The starting design was an antibody Fv directed at bovine cytochrome c oxidase assembly factor 5. All structures and binding outcomes here were computed, not measured.

Target: MPRYYEDKPEGGACAGVKEDLGLCLLQSDCVLKEGKSPRQCLKEGNCKALKYSFFECKRSMLDARSRFRGRKGY

Starting design: VH: QVQLVQSGAEVKKPGASVKVSCKASGYTFKSYAIHWVRQAPGQGLEWMGYISDESGAASYHQNFKDRVTMTRDTSISTAYMELSRLRSDDTAVYYCARLQFDKELGRELAIWGQGTTVTVSS VL: DIVMSQSPSSLSASVGDRVTITCKSSQSDDDSFFLIYFLAWYQQKPGKSPKLLIYWASIRASGVPDRFSGSGSGTDFTLTISSLQPEDFATYYCQQSFEDITFGQGTKLEIK

Here is the predicted structure of the unmutated complex.
């Protein structure tokens, strides 16, 4: 995956992964050849690895916000 | 340079059908989805659906799915939109457009046809 | 459908003025983070097809003058014209293509 776009500050902790996911969708056969929307293509499993990486990045941010409760505060 | 050239203006009566064509003109026809967008007089832009040139599969906005059919003929680089059971509020300019981004192929993101005026009146 | 709400609906301005048009998305879930990559601005003059100005919220299309700029994040986006020219009086639309394409209702920019 190209990390070239990480040089573009998007104003967020997960900007690099978000940009990579956006590019992956735009370049996918699902969007380009089938004409499906990016949302539909995500639902159909396109760009799964980047979707997961983005989810993990966002979860890391949410865990930091809740650290006063502790990560094991079940 | 790629252009999308549409068929001429149409005048129809309520209950009729209209079929608008959209042909790639100029250099080459790129085999990606063609979208259809309409604009009633004095109104904004309303997306109707698309057809994939690659697969021939079409997807229609809920407001049109019972009345619209989109087809294509790859041998003449032409897409078609047919709207049936016309009503007076279907009076609009109908556009075909290519609205996909493909940075690696150096294509322009939005190429619009010139529009086809369809007037529905009794 | 994602509703794109433009503001203002109409605007009167003079040549040389700076103009800002806003576009806000109804989408607010996790997927709304991607709207920036699927957000475009169009200019339309009477009797003409829409013309692409900006894509990816901020990238000028080929041949578009530097006075046009786009910005935004999340669900809030702006189009700015830094110094109006006579040829800029037109109607402007934002568009999202993250799902079924929707356009803002348009902003008519008129000469004052």
């Amino acid at each position: 995956m190209p990390r070239y776009y990480e040089d573009k500050p998007e104003g967020g902790a997960c900007a690099g992964v978000k940009e990579d996911l956006g590019l992956c969708l735009l370049q996918s056969d699902c969007v380009l050849k089938e004409g499906k929307s990016p949302r539909q293509c995500l639902k159909e499993g396109n760009c799964k690895a980047l979707k997961y990486s983005f989810f993990e990045c966002k979860r890391s941010m949410l865990d930091a916000r809740s650290r006063f409760r502790g990560r094991k505060g079940y | 340079q790629v252009q999308l050239v549409q068929s001429g203006a149409e005048v129809k009566k309520p209950g009729a059908s209209v079929k608008v064509s959209c042909k790639a003109s100029g250099y080459t026809f790129k085999s990606y989805a063609i979208h259809w967008v309409r604009q009633a007089p004095g109104q904004g832009l309303e997306w109707m659906g698309y057809i994939s040139d690659e697969s021939g599969a079409a997807s229609y906005h809920q407001n049109f799915k019972d009345r619209v059919t989109m087809t294509r003929d790859t041998s003449i680089s032409t897409a078609y939109m047919e709207l049936s059971r016309l009503r007076s509020d279907d009076t609009a300019v109908y556009y075909c457009a290519r609205l996909q981004f493909d940075k690696e192929l150096g294509r322009e993101l939005a190429i619009w046809g010139q529009g086809t005026t369809v007037t529905v009146s009794s | 459908d994602i509703v794109m709400s433009q503001s203002p609906s109409s605007l009167s301005a003079s040549v040389g003025d700076r103009v800002t048009i806003t576009c806000k998305s109804s989408q607010s879930d996790d997927d709304s983070f991607f709207l920036i990559y699927f957000l475009a601005w169009y200019q339309q003059k009477p009797g003409k097809s829409p013309k692409l100005l900006i894509y990816w919220a901020s990238i000028r299309a080929s041949g578009v003058p530097d006075r046009f700029s786009g910005s935004g994040s999340g669900t809030d986006f702006t189009l700015t014209i830094s110094s109006l020219q006579p040829e800029d009086f037109a109607t402007y639309y934002c568009q999202q293509s993250f799902e079924d394409i929707t356009f803002g209702q348009g902003t008519k920019l008129e000469i004052k």

Binder residues are marked HC (heavy chain) or LC (light chain) and numbered sequentially along each chain; unmarked residues are the target's.

The Fv sat on a mostly helical surface. LC Phe33, LC Phe34, LC Tyr37 and LC Phe38 covered a patch including target Lys18, Leu21, Leu26 and Phe54. Acidic LC residues paired with target Arg39 and Lys58, while the HC lay mainly along Leu32 to Gly35.

## Variant 1

Scoring LC Phe34Leu with LC Phe98Leu suggested essentially unchanged binding, so the start remained the running best. LC Leu34 kept target Leu21 but lost Phe54. LC Leu98 lost Pro38 but retained the backbone hydrogen bond to Arg39. Smaller hydrophobic side chains appeared tolerable as a pair.

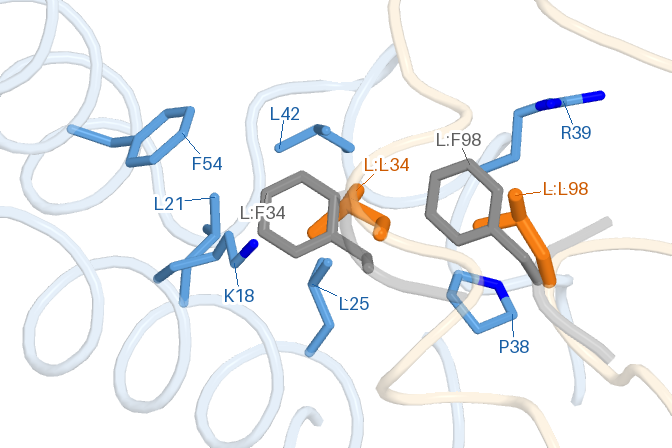
LC Phe34Leu and LC Phe98Leu near target Leu21, Pro38, Arg39 and Phe54, with old side chains gray, new ones orange and target residues blue. Only one of the repeated predictions is pictured each time, with dashes for its possible hydrogen bonds; the text follows the consensus of the predictions, so the two can differ.

## Variant 2

When LC Asp30Trp, LC Tyr37Arg and LC Glu99Tyr were introduced, the predicted complex was weaker, and the edits were dropped. The new aromatics packed against the target but forfeited salt bridges to Lys58 and Arg39. LC Arg37 paired with target Glu19 while giving up the tyrosine's contacts with Lys18 and Gly22. No single edit could be blamed.

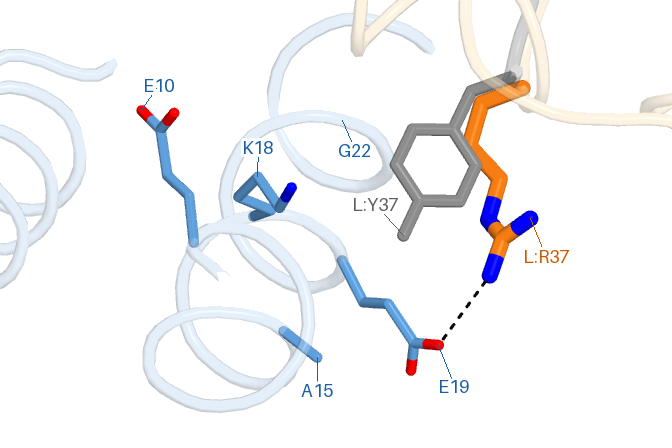
LC Tyr37Arg beside target Lys18, Glu19 and Gly22.

## Variant 3

The CDR-L1 edit LC Gln27Asp left predicted binding about as it was and was not kept. A glancing contact with target Arg39 became a salt bridge. That arginine already had several acidic partners, so another may have added little.

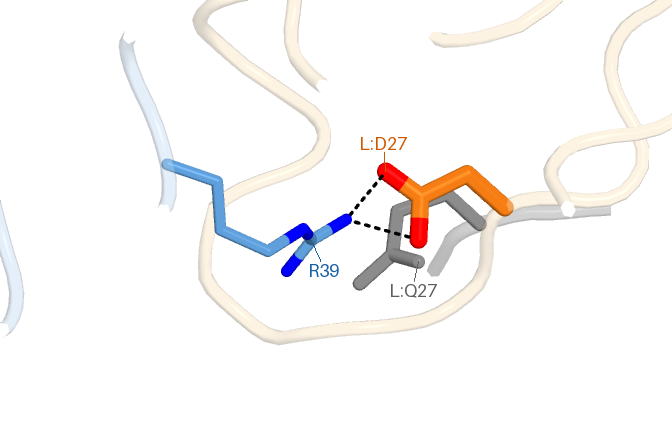
LC Gln27Asp beside target Arg39.

## Variant 4

HC Tyr32Asp with LC Trp56Val against the running best was a predicted tie, and neither was retained. HC Asp32 only grazed target Leu32, where the tyrosine had packed, and LC Val56 exchanged Leu23 and Leu26 for Met1. New packing elsewhere against target Leu25 and Leu42 may have compensated.

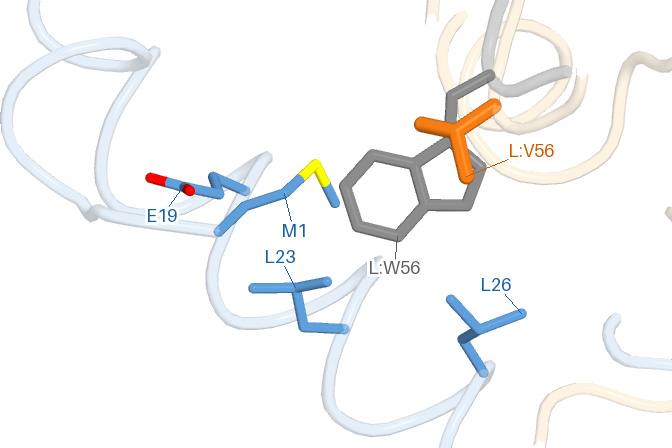
LC Trp56Val with target Met1, Leu23 and Leu26.

## Variant 5

Scoring HC Asp102Tyr, HC Glu104Val and LC Phe98Val suggested far poorer binding, and all were discarded. The two HC residues had made little or no target contact, whereas LC Phe98 had held Pro38 and Arg39. The variant could not be placed reliably on the target, so contacts could not explain the drop.

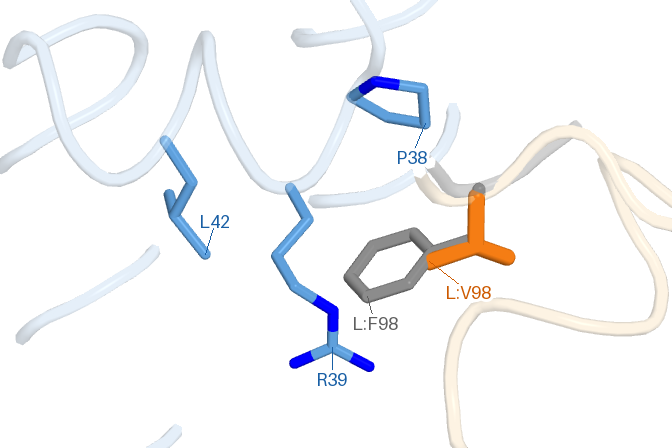
LC Phe98Val with target Pro38, Arg39 and Leu42.

## Variant 6

When LC Tyr37Phe was introduced, the modelled complex was about as tight as before, and tyrosine stayed. Both rings covered target Lys18, Glu19 and Gly22, suggesting that the hydroxyl contributed little.

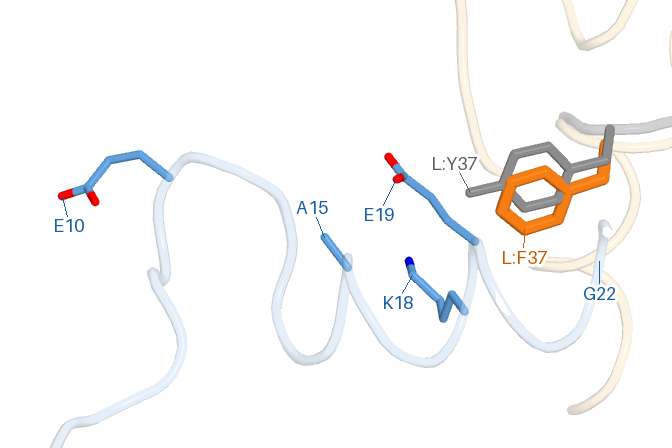
LC Tyr37Phe against target Lys18, Glu19 and Gly22.

## Variant 7

The CDR-L3 edit LC Ser97Ile made little difference to expected binding and was set aside. Serine had brushed target Pro38; isoleucine also reached Leu26 and Ser37, but just as lightly. The extra bulk apparently found no snug fit.

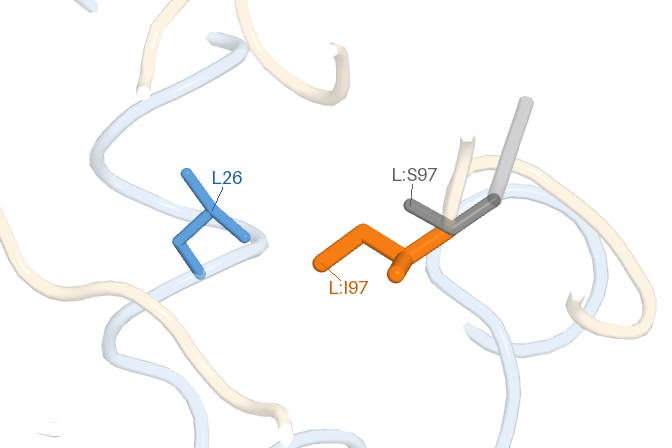
LC Ser97Ile near target Leu26.

## Variant 8

For LC Phe34Arg against the running best, the predicted advantage went to the running best, which stood. Arginine left target Leu21 and Phe54 for salt bridges with Asp7 and Glu10, coming close to the like charge of Lys18. The binder shifted, and the bridges from LC Asp30 and LC Asp31 broke. The new ion pairs probably did not repay the lost hydrophobic packing and added repulsion.

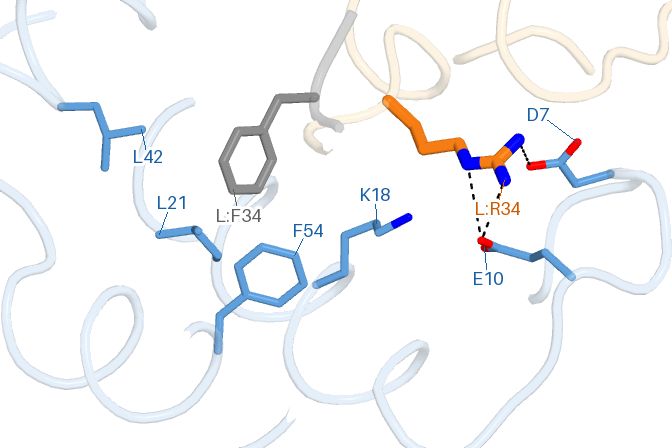
LC Phe34Arg among target Asp7, Glu10, Lys18, Leu21 and Phe54.

## Variant 9

Scoring HC Asp53Pro with LC Asp31Leu suggested far better binding, and this became the running best. LC Leu31 still lay against target Arg39, without the aspartate's salt bridge. HC Pro53 just reached Lys33 from a position with no stable contact before, and HC Ala33 gained a backbone hydrogen bond to target Leu32.

That bond had also appeared in variants that did not improve, so the contacts hardly explained so large a gain. Proline may have stiffened its loop, or leucine relieved crowding among acidic residues; neither edit was tried alone.

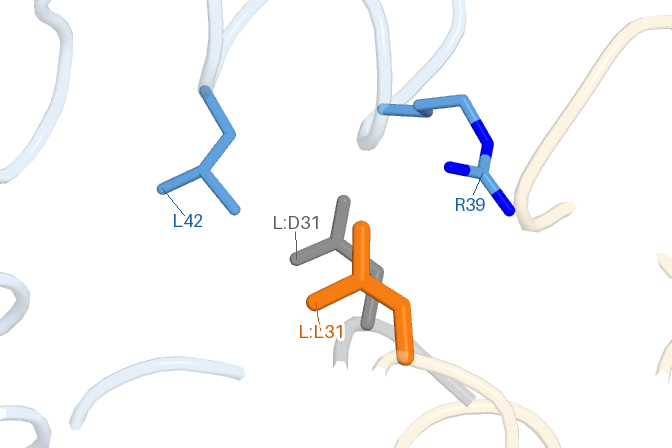
LC Asp31Leu beside target Arg39 and Leu42.

## Variant 10

When LC Gln27Tyr and LC Phe38Trp were introduced, the computed complex was weaker, and both were dropped. LC Tyr27 packed against target Arg39, which glutamine had only skimmed. LC Trp38 added Leu25 and Val31 to the existing Leu26 and Pro38 contacts. However, HC Phe101 lost target Leu26 and Gln27, and HC Lys103 lost Leu32, so the added bulk may have displaced CDR-H3.

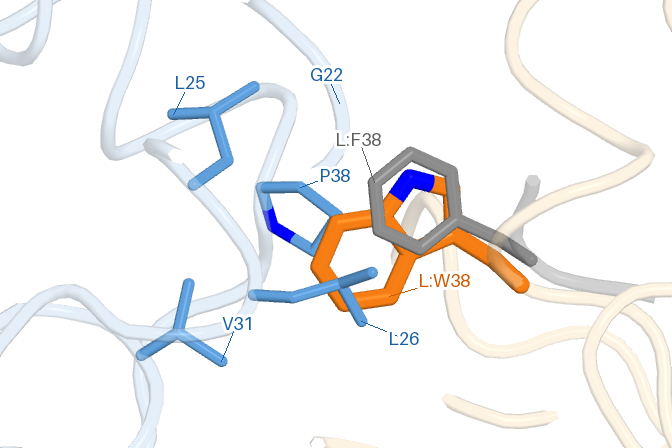
LC Phe38Trp among target Leu25, Leu26, Val31 and Pro38.

## Variant 11

The CDR-L1 edit LC Phe34Leu strengthened predicted binding and was carried forward. Phenylalanine had by now packed only against target Leu21; leucine reached Leu25 too, although LC Leu31 lost its Arg39 contact. The branched side chain perhaps fitted this helix better. The tie in variant 1 had involved a different background and an accompanying edit, either of which could have masked a benefit.

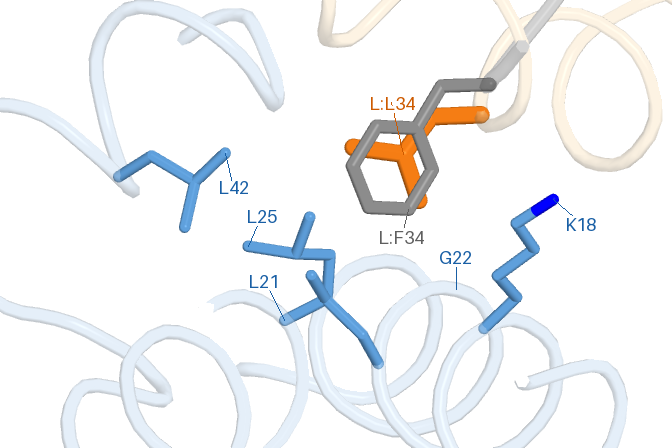
LC Phe34Leu beside target Leu21 and Leu25.

## Variant 12

HC Ser31Asp, LC Phe98Leu and LC Glu99Gly together drew level with the running best in predicted binding and were not adopted. HC Asp31 turned a faint contact with target Lys33 into a salt bridge, while LC Leu98 lost Pro38 and LC Gly99 gave up the bridge to Arg39. Gains and losses may have cancelled.

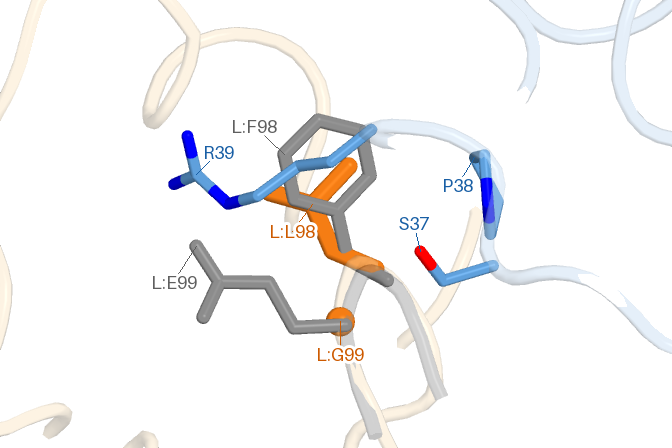
LC Phe98Leu and LC Glu99Gly near target Ser37, Pro38 and Arg39.

## Variant 13

Scoring HC Gln100Gly, HC Phe101Tyr and LC Glu99Gly suggested slightly better binding, and all three joined the running best. HC Tyr101 kept target Leu26 and Gln27 and picked up Leu32, which HC Gly100 largely released. Target Arg39 lost its salt bridges to LC Glu99 and LC Asp29, but gained packing from LC Ile2 and a hydrogen bond from LC Gln27. The small gain could be credited only to the set.

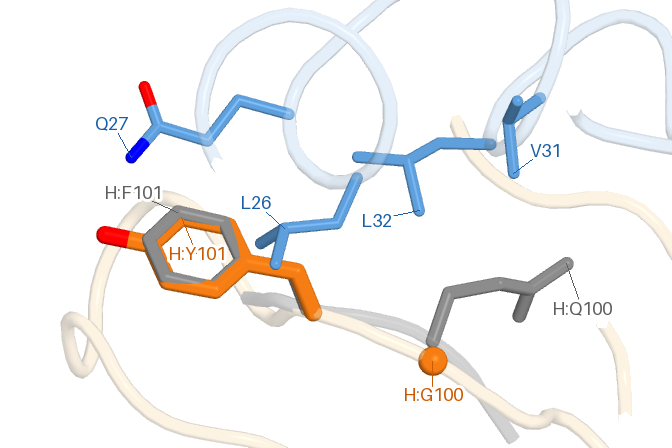
HC Gln100Gly and HC Phe101Tyr near target Leu26, Gln27 and Leu32.

## Variant 14

When HC Ser52Tyr, LC Asp30Phe and LC Trp56Phe were introduced, the predicted complex was weaker, and none was kept. HC Tyr52 packed against target Lys33 and Glu34 but lacked serine's hydrogen bond to the Lys33 backbone, and nearby HC contacts slid from Leu32 to Lys33. LC Phe30 traded the Lys58 salt bridge for contact with Phe54, while LC Phe56 retained Leu26. Either lost polar interaction might have contributed.

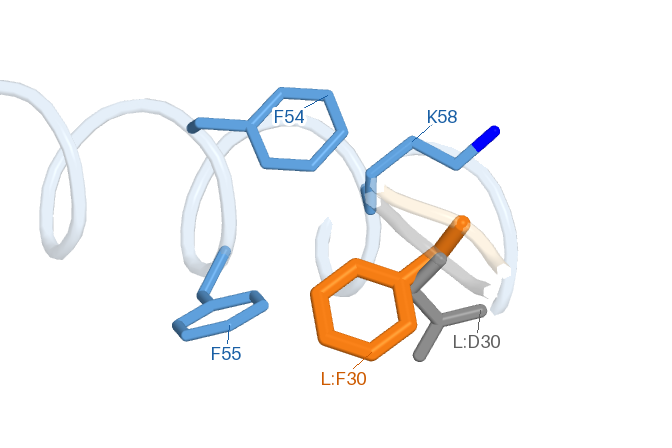
LC Asp30Phe beside target Phe54, Phe55 and Lys58.

## The final design and what the target favored

Variant 13 was the overall best, with far better predicted binding than the start. It carried HC Asp53Pro, HC Gln100Gly, HC Phe101Tyr, LC Asp31Leu, LC Phe34Leu and LC Glu99Gly.

Final design: VH: QVQLVQSGAEVKKPGASVKVSCKASGYTFKSYAIHWVRQAPGQGLEWMGYISPESGAASYHQNFKDRVTMTRDTSISTAYMELSRLRSDDTAVYYCARLGYDKELGRELAIWGQGTTVTVSS VL: DIVMSQSPSSLSASVGDRVTITCKSSQSDDLSFLLIYFLAWYQQKPGKSPKLLIYWASIRASGVPDRFSGSGSGTDFTLTISSLQPEDFATYYCQQSFGDITFGQGTKLEIK

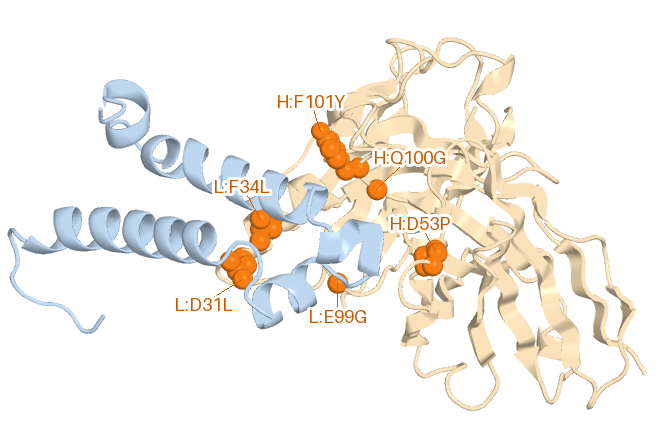
The whole final complex, with the target pale blue, the binder pale orange and side chains that differ from the start as orange spheres.

The predictions favored well-fitted hydrophobic cover of the target's helices. In the confidently modelled final interface, LC Leu34 met Leu21 and Leu25, and LC Leu31 had settled against Phe54 and Phe55. The aromatics LC Tyr37, LC Phe38 and HC Tyr101 surrounded target Leu26, while LC Phe98 covered Pro38, Arg39 and Leu42. HC Ala33, the small polar HC Ser52 and LC Phe98 supplied hydrogen bonds to the target backbone. The largest predicted gain came from proline at HC 53 together with leucine at LC 31.

The predictions disfavored arginine at LC 34. They also disfavored combinations containing aromatics at LC 30 or HC 52, arginine at LC 37, tryptophan at LC 38 or valine at LC 98, though none of these was isolated. Salt bridges were a poor guide: new ones brought no clear benefit, and the pair between LC Asp30 and target Lys58 often disappeared with little change in predicted binding.